Target, phosphohistidine phosphatase SixA: MRRLMLLRHAKTETDAPSGRDQDRRLDDRGHKDAARMGDWIATHPPFPDTVLVSHAARARQTWDIAWEAMKDRVPPPQVEILPELYGADPAVILDTIRTATAPADPKQLLLVGHNPGMHEVALMLIGGGDPDGAKALGHNLPTAGLAIFDFDVKDWDDVAYRRGKLVLFVSPKLLR

Starting binder, an 80-residue miniprotein: DDDDDDEDEEMAEFAEAVAKKISDPDDFAEASAEILKERASERFQRAYALMFAFNFLDRHDPDVSLEGLGELILKRIANQ

Predicted complex (target, then binder):
């Protein structure tokens, strides 16, 4: 059994001072939503063993703020910043998941990334599970939205489309 | 702004509306492709095609797969 958690970065400012998209930071709502999702994760075990984060400022901030909300209640995961997750296509995201066995061989894997690729992968992974969660995910994977899948596999390289059991879909909007 | 844009919300509304109106998968794919070609950013069109297809399958339970209907929508975008 392997658990995959897909988290879209939280809400951002329209622009960055540098003018570069990768440097756009979270806005005030994004800060609050990232903390809310960190608190949610900290109260719903099992917790991430490995966290793979896009190098975009907004993704790193989302993880950092979520972790700040978790750190007193959750063992620290291995965290890697991956440039290839910035604006990644579904194939790149799936490959990242399928190669996650090395180096840590996590049982619970969290990715923090971007649409459209994250939403595409989430939809294509669904093979069953929570029908209400699937309907909500079919509508959107919003900023700070979290999709949780279980796979009955021995290694991450056995993860495939249509094989994920959607355990839960949660977002700041749904938690209000 | 591309990660928080109103486009995602607009497309979700269209996907639901088209799925409510149209029960034939070929007609659905044609209508969906027209909307996506006209209103969606090119780099998001594949994700939205999958979202449109997902909403259709959720409502109608047709003899087509998610991937198959998504590809049909994309093919019609390319042919318009």
């Amino acid at each position: 059994m392997r658990r995959l958690m897909l988290l879209r970065h939280a809400k951002t400012e329209t622009d960055a001072p540098s003018g570069r998209d990768q440097d756009r930071r979270l806005d005030d709502r994004g800060h609050k939503d990232a903390a809310r999702m960190g608190d949610w994760i900290a109260t719903h075990p099992p917790f991430p063993d490995t966290v793979l984060v896009s190098h975009a400022a907004r993704a790193r901030q989302t993880w950092d703020i979520a972790w700040e909300a978790m750190k007193d209640r959750v063992p620290p995961p291995q965290v890697e910043i991956l440039p290839e997750l910035y604006g990644a296509d579904p194939a790149v995201i799936l490959d990242t998941i399928r190669t996650a066995t090395a180096p840590a061989d996590p049982k619970q894997l969290l990715l923090v990334g971007h649409n459209p690729g994250m939403h595409e992968v989430a939809l294509m992974l669904i093979g069953g599970g929570d029908p209400d969660g699937a309907k909500a995910l079919g509508h959107n994977l919003p900023t700070a939205g979290l999709a949780i899948f279980d796979f009955d596999v021995k290694d991450w390289d056995d993860v495939a489309y249509r094989r994920g059991k959607l355990v839960l879909f949660v977002s700041p909007k749904l938690l209000r | 702004d591309d990660d928080d844009d109103d486009e995602d919300e607009e497309m979700a509304e269209f996907a639901e509306a088209v799925a409510k109106k149209i029960s034939d998968p070929d007609d659905f794919a044609e209508a969906s492709a027209e909307i996506l070609k006209e209103r969606a950013s090119e780099r998001f069109q594949r994700a939205y095609a999958l979202m449109f297809a997902f909403n259709f399958l959720d409502r109608h339970d047709p003899d087509v797969s998610l991937e198959g209907l998504g590809e049909l929508i994309l093919k019609r975008i390319a042919n318009q």

The site has two parts. A polar region around the target's Arg8, His9 and Arg24 receives the binder's acidic N-terminal tail, while neighbouring His139 and Asn140 meet helix 1. Beside it, a largely helical surface bearing Pro116, His119, Glu120, Leu123 and Met124 receives the binder's helix 3. All structures and outcomes here are computed, and none is measured.

## Variant 1: R43H and F54Y

Together, R43H and F54Y are predicted to destabilize the complex. The binder's Arg43 only grazes the target's Asn115 and Pro116, and His43 grazes just Pro116. Tyr54 keeps the partners of Phe54: target Leu123, Ile126, Ala134 and Gly138. A hydroxyl may suit this nonpolar patch poorly, but either replacement could be responsible. The starting design remains the incumbent, the best so far.

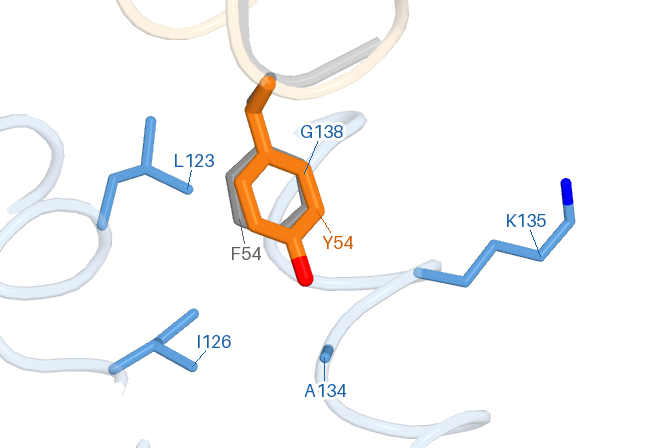
F54Y beside target Leu123, Ile126, Ala134 and Gly138, with the old side chain gray, the new one orange and target residues blue. Dashes in these pictures mark polar contacts in a single prediction; the description keeps to bonds found in a majority of the models.

## Variant 2: L50G

After L50G, the modelled interface is far less stable. Leu50 rests against the target's Glu120 and Met124, whereas the glycine variant cannot be placed reliably. Glycine probably both removes that packing and loosens helix 3. Leu50 stays.

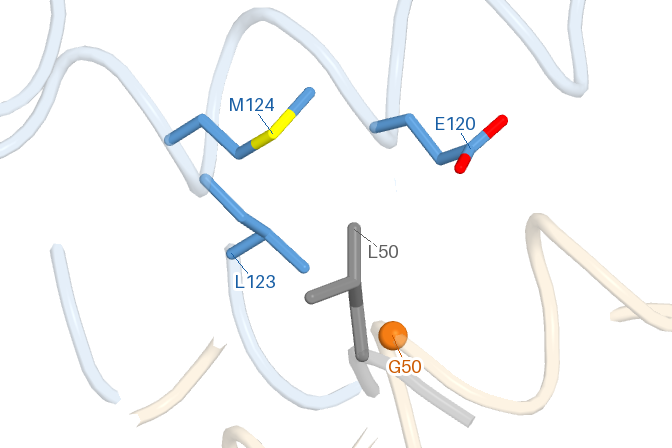
L50G near target Glu120, Leu123 and Met124.

## Variant 3: D8S

With D8S, the complex is expected to form much more readily. The binder's Asp8 forms a salt bridge with target Arg8 and lies against Asn140. Ser8 keeps the latter contact and hydrogen-bonds to Asn140 and the His139 backbone.

The tail also rearranges: Asp4 pairs with Arg8, Asp5 engages Asn140 and Pro142, and Asp3 leaves His9. A small neutral residue may let the tail's acids settle more favorably. This variant becomes the incumbent.

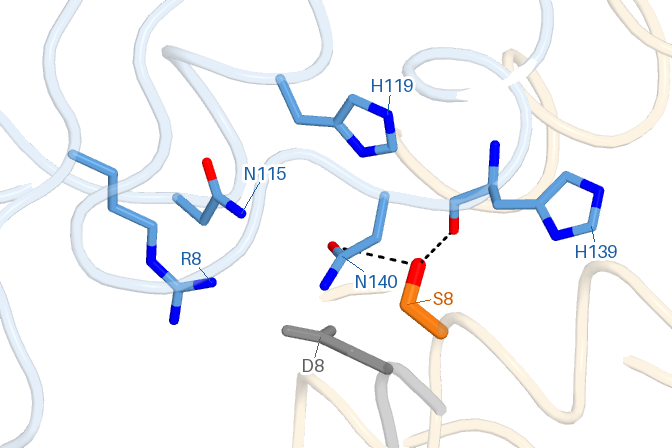
D8S near target Arg8, His139 and Asn140.

## Variant 4: S8E

Modelled in complex, S8E is a weaker binder. Glu8 restores the salt bridge to target Arg8 and still bonds to Asn140, but loses the His139 backbone bond. The binder's Asp5 also gives up contacts with Asn140, Pro142 and Thr143. An acid here seems to compete with the tail, so Ser8 is retained.

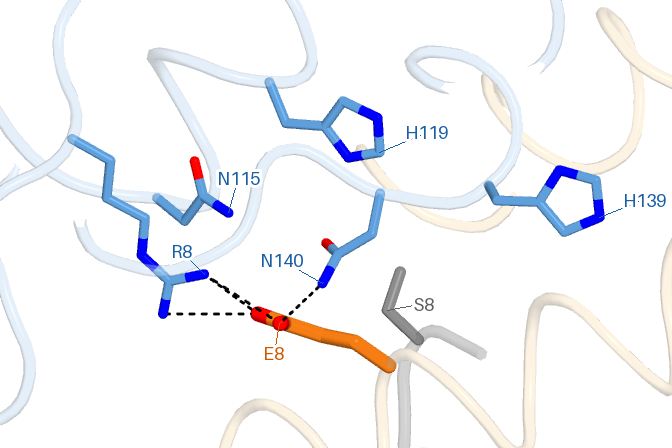
S8E near target Arg8, His139 and Asn140.

## Variant 5: D5V

For D5V, the prediction is poorer binding. Asp5 pairs with target Arg8, hydrogen-bonds to Asn140 and Thr143, and touches Pro142. Valine offers neither charge nor side-chain hydrogen bonds and finds no lasting partner, which likely explains the loss. Asp5 stays.

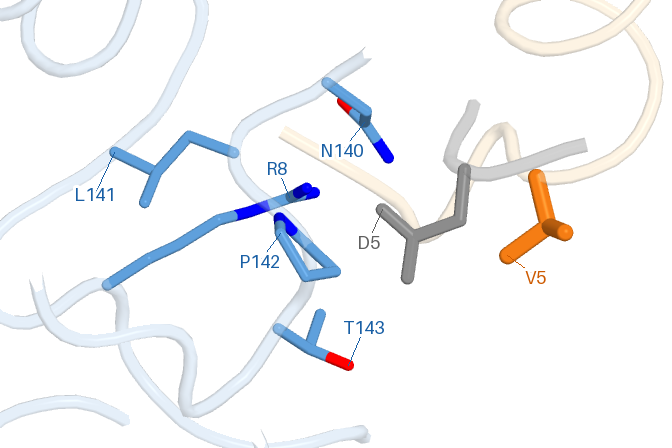
D5V near target Arg8, Asn140, Pro142 and Thr143.

## Variant 6: S8T and F44Y

The computed verdict on S8T with F44Y is an improved binder. Thr8 lies against target Asn140 without serine's hydrogen bonds. Tyr44 retains Pro116 but loses phenylalanine's contact with Asn115, and the binder's Asp4 releases Arg8. These losses do not explain the gain, and neither replacement can be credited alone. Both enter the incumbent.

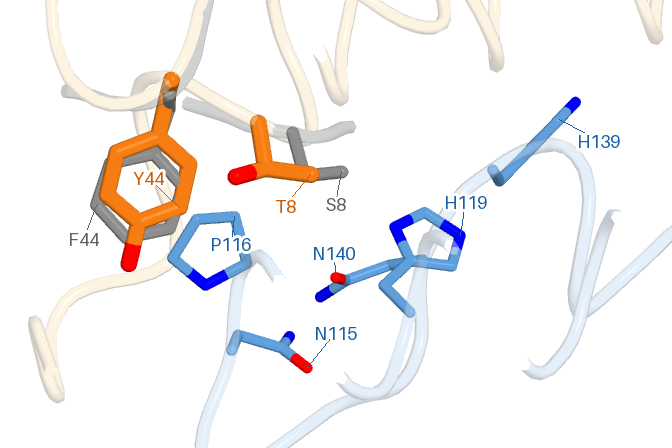
S8T and F44Y near target Asn115, Pro116, His139 and Asn140.

## Variant 7: E9L and M51F

E9L and M51F are predicted to destabilize the complex greatly. The binder's Glu9 only brushes target Asn140, while Met51 fits against Gly138 and His139. The variant has no dependable modelled position. A rigid ring may not fit where flexible methionine does, though Leu9 could contribute. Neither is kept.

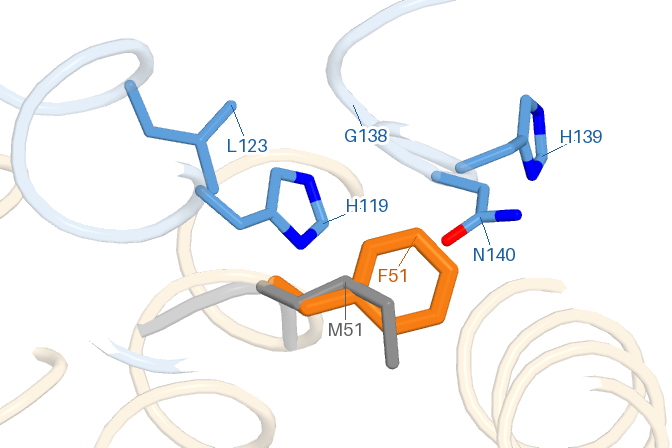
M51F near target His119, Gly138 and His139.

## Variant 8: D5N and E9F

The interface after D5N and E9F is predicted to be less stable. Asn5 loses aspartate's links to target Arg8 and Asn140, and Phe9 makes no persistent contact. Asparagine has nearly the same shape, which points to the missing charge, although Phe9 may share the blame. The incumbent stands.

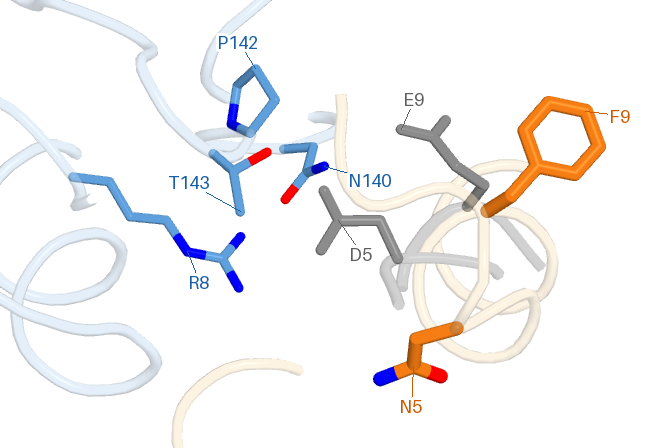
D5N and E9F near target Arg8, Asn140, Pro142 and Thr143.

## Variant 9: A47L

If the binder undergoes A47L, its complex is expected to form more readily. In the incumbent, Ala47 touches only target Glu120. Leu47 reaches Pro116 and His119 as well, and the binder's Met51 trades Gly138 for His119. Leucine appears to fill spare room, outweighing losses such as the salt bridge from binder Arg46 to target Asp89. It is carried forward.

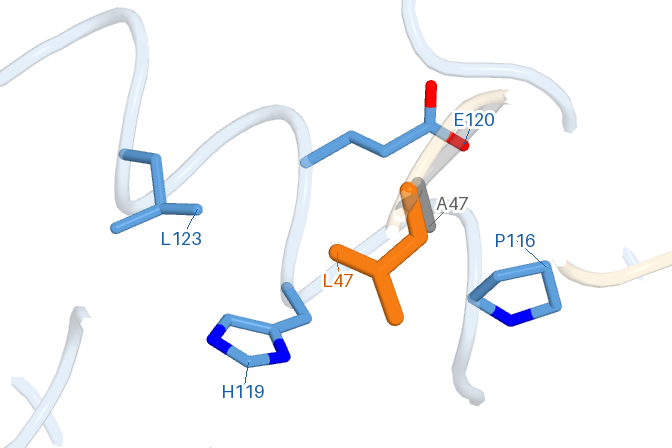
A47L near target Pro116, His119 and Glu120.

## Variant 10: K21A and M51Q

The K21A, M51Q variant is modelled as a weaker binder. Position 21 has no regular target contact either way. Met51 packs against target His119 and His139, whereas Gln51 hydrogen-bonds to the Gly138 and His139 backbone. Those bonds may not repay the lost packing, but the tail also sheds contacts and K21A could matter. Both are dropped.

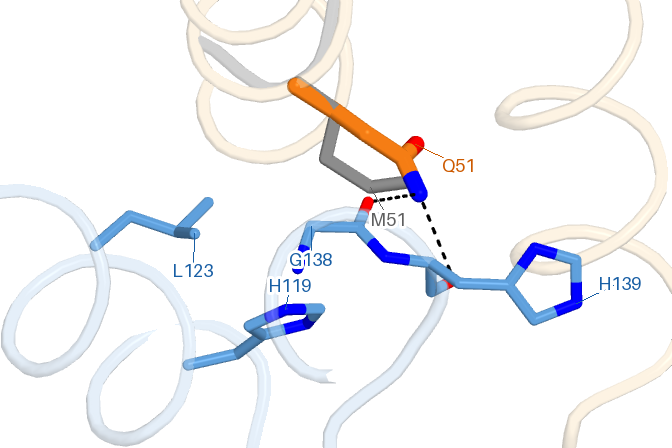
M51Q near target His119, Gly138 and His139.

## Variant 11: L47F

Poorer binding is predicted for L47F. Phe47 meets the same target residues as leucine, Pro116, His119 and Glu120, but the binder's Arg46 loses its packing against Glu120 and the tail loses backbone hydrogen bonds. The ring may be too bulky for a space that leucine fills well. Leu47 remains.

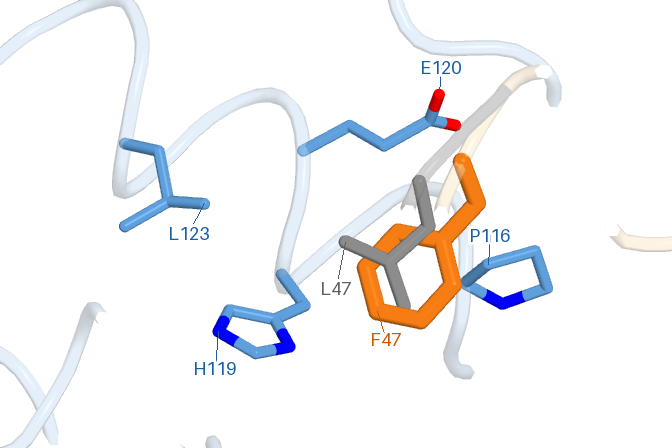
L47F near target Pro116, His119 and Glu120.

## Variant 12: I22Y and N55I

I22Y with N55I is computed to be a roughly equivalent binder. Neither residue at position 22 holds a target contact. Ile55 exchanges asparagine's hydrogen bond to the target's Gly138 backbone for packing against His139, possibly an even trade, while the tail swaps some partners. The incumbent is unchanged.

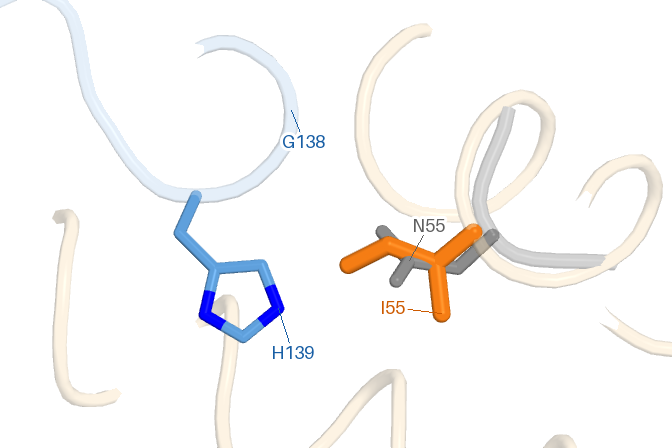
N55I near target Gly138 and His139.

## Variant 13: D5Y

D5Y is predicted to destabilize the complex. Asp5 engages target Arg8 and Asn140, but Tyr5 holds neither. A hydroxyl on a large ring apparently cannot stand in for a compact carboxylate. Asp5 is kept.

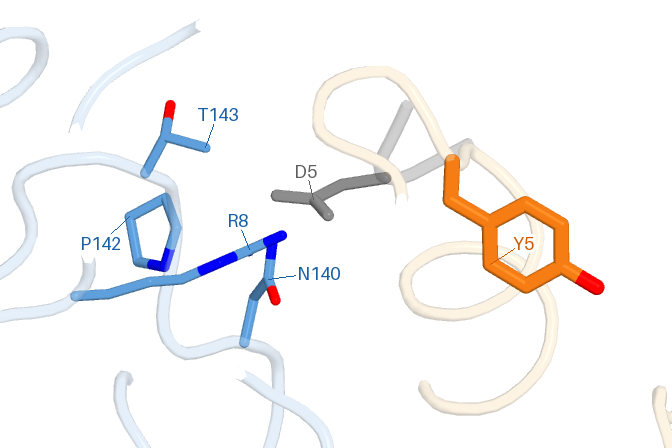
D5Y near target Arg8, Asn140, Pro142 and Thr143.

## Variant 14: D1Q

After D1Q, the modelled interface is about as stable as before. Asp1 pairs with target Arg8 and contacts His9, Arg24, His114 and Asn115, while Gln1 maintains none of these. The binder's Arg46 regains Asp89 and may compensate, or the flexible tip may contribute less than its contacts suggest. The incumbent keeps Asp1.

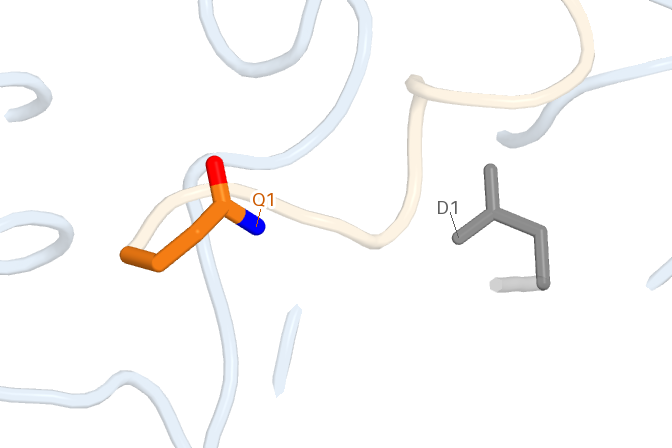
D1Q, with the old binder laid onto the new pose and no target residue close enough to draw.

## Variant 15: M51Q and D61E

With M51Q and D61E, the complex is expected to form less readily. Gln51 again substitutes bonds to the target's Gly138 and His139 backbone for methionine's packing, and the binder's Asn55 loses its own bond to Gly138. Position 61 has no stable contact either way. Two setbacks with different accompanying replacements implicate glutamine without isolating it. Neither change is adopted.

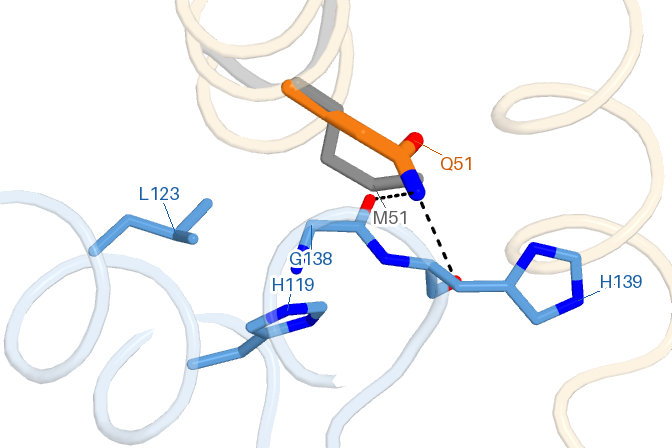
M51Q beside target His119, Leu123, Gly138 and His139.

## Variant 16: D5N and L66A

In the model, D5N with L66A gives a much weaker binder. Asn5 again lets go of target Arg8 and Asn140. Leu66, in helix 4, only skims Leu123 and Arg162, yet in the variant those contacts vanish and the binder's Phe54 loses Ile126 and Ala134. Leu66 may brace helix 3, although the two effects cannot be separated. The incumbent holds.

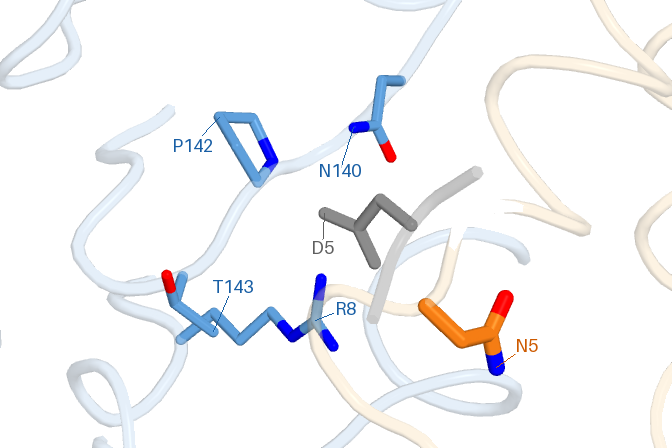
D5N near target Arg8, Asn140, Pro142 and Thr143.

## Variant 17: D5K and N55Q

The prediction for D5K with N55Q is poorer binding. Lys5 loses aspartate's contacts, and its positive charge is ill suited to target Arg8. The longer Gln55 merely brushes Gly138 and His139, without asparagine's hydrogen bond. Either could contribute, and neither is kept.

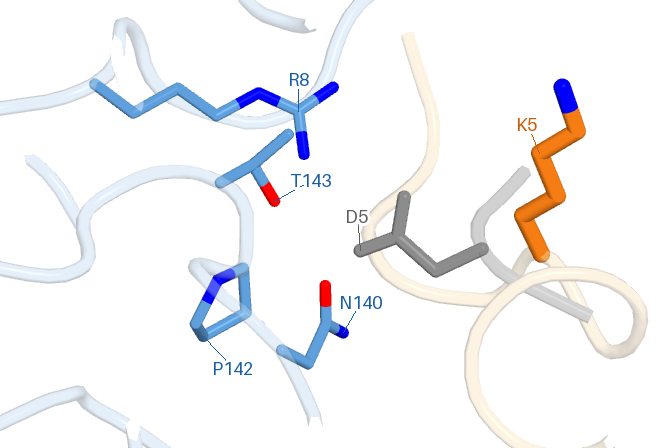
D5K near target Arg8, Asn140, Pro142 and Thr143.

## What the target asks of a binder

The best design is variant 9, which differs from the start by D8T, F44Y and A47L. Its interface is modelled with confidence, and its predicted binding is far better.

Final sequence: DDDDDDETEEMAEFAEAVAKKISDPDDFAEASAEILKERASERYQRLYALMFAFNFLDRHDPDVSLEGLGELILKRIANQ

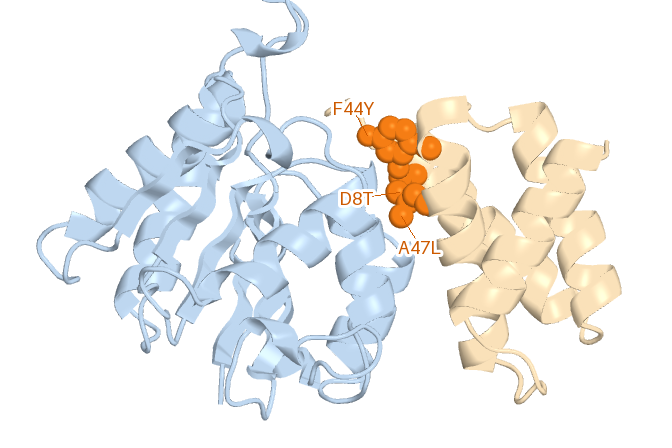
The final complex, with the target pale blue, the binder pale orange and the side chains changed by D8T, F44Y and A47L as orange spheres.

On the polar side, the predictions favor aspartate at binder position 5, facing the target's Arg8 and Asn140, and a small neutral residue, serine or threonine, at position 8. Along helix 3, they favor leucine at 47 against target Pro116, His119 and Glu120, and leucine at 50 against Glu120, Leu123 and Met124. Evidence from paired replacements, which is less direct, supports Tyr44, Met51, Phe54 and a bracing Leu66 in the binder. Position 1, and probably 55, allow more latitude.

The predictions argue against removing the negative charge at 5, placing an acid at 8, enlarging 47 to phenylalanine or reducing 50 to glycine. More tentatively, they also disfavor phenylalanine or glutamine at 51.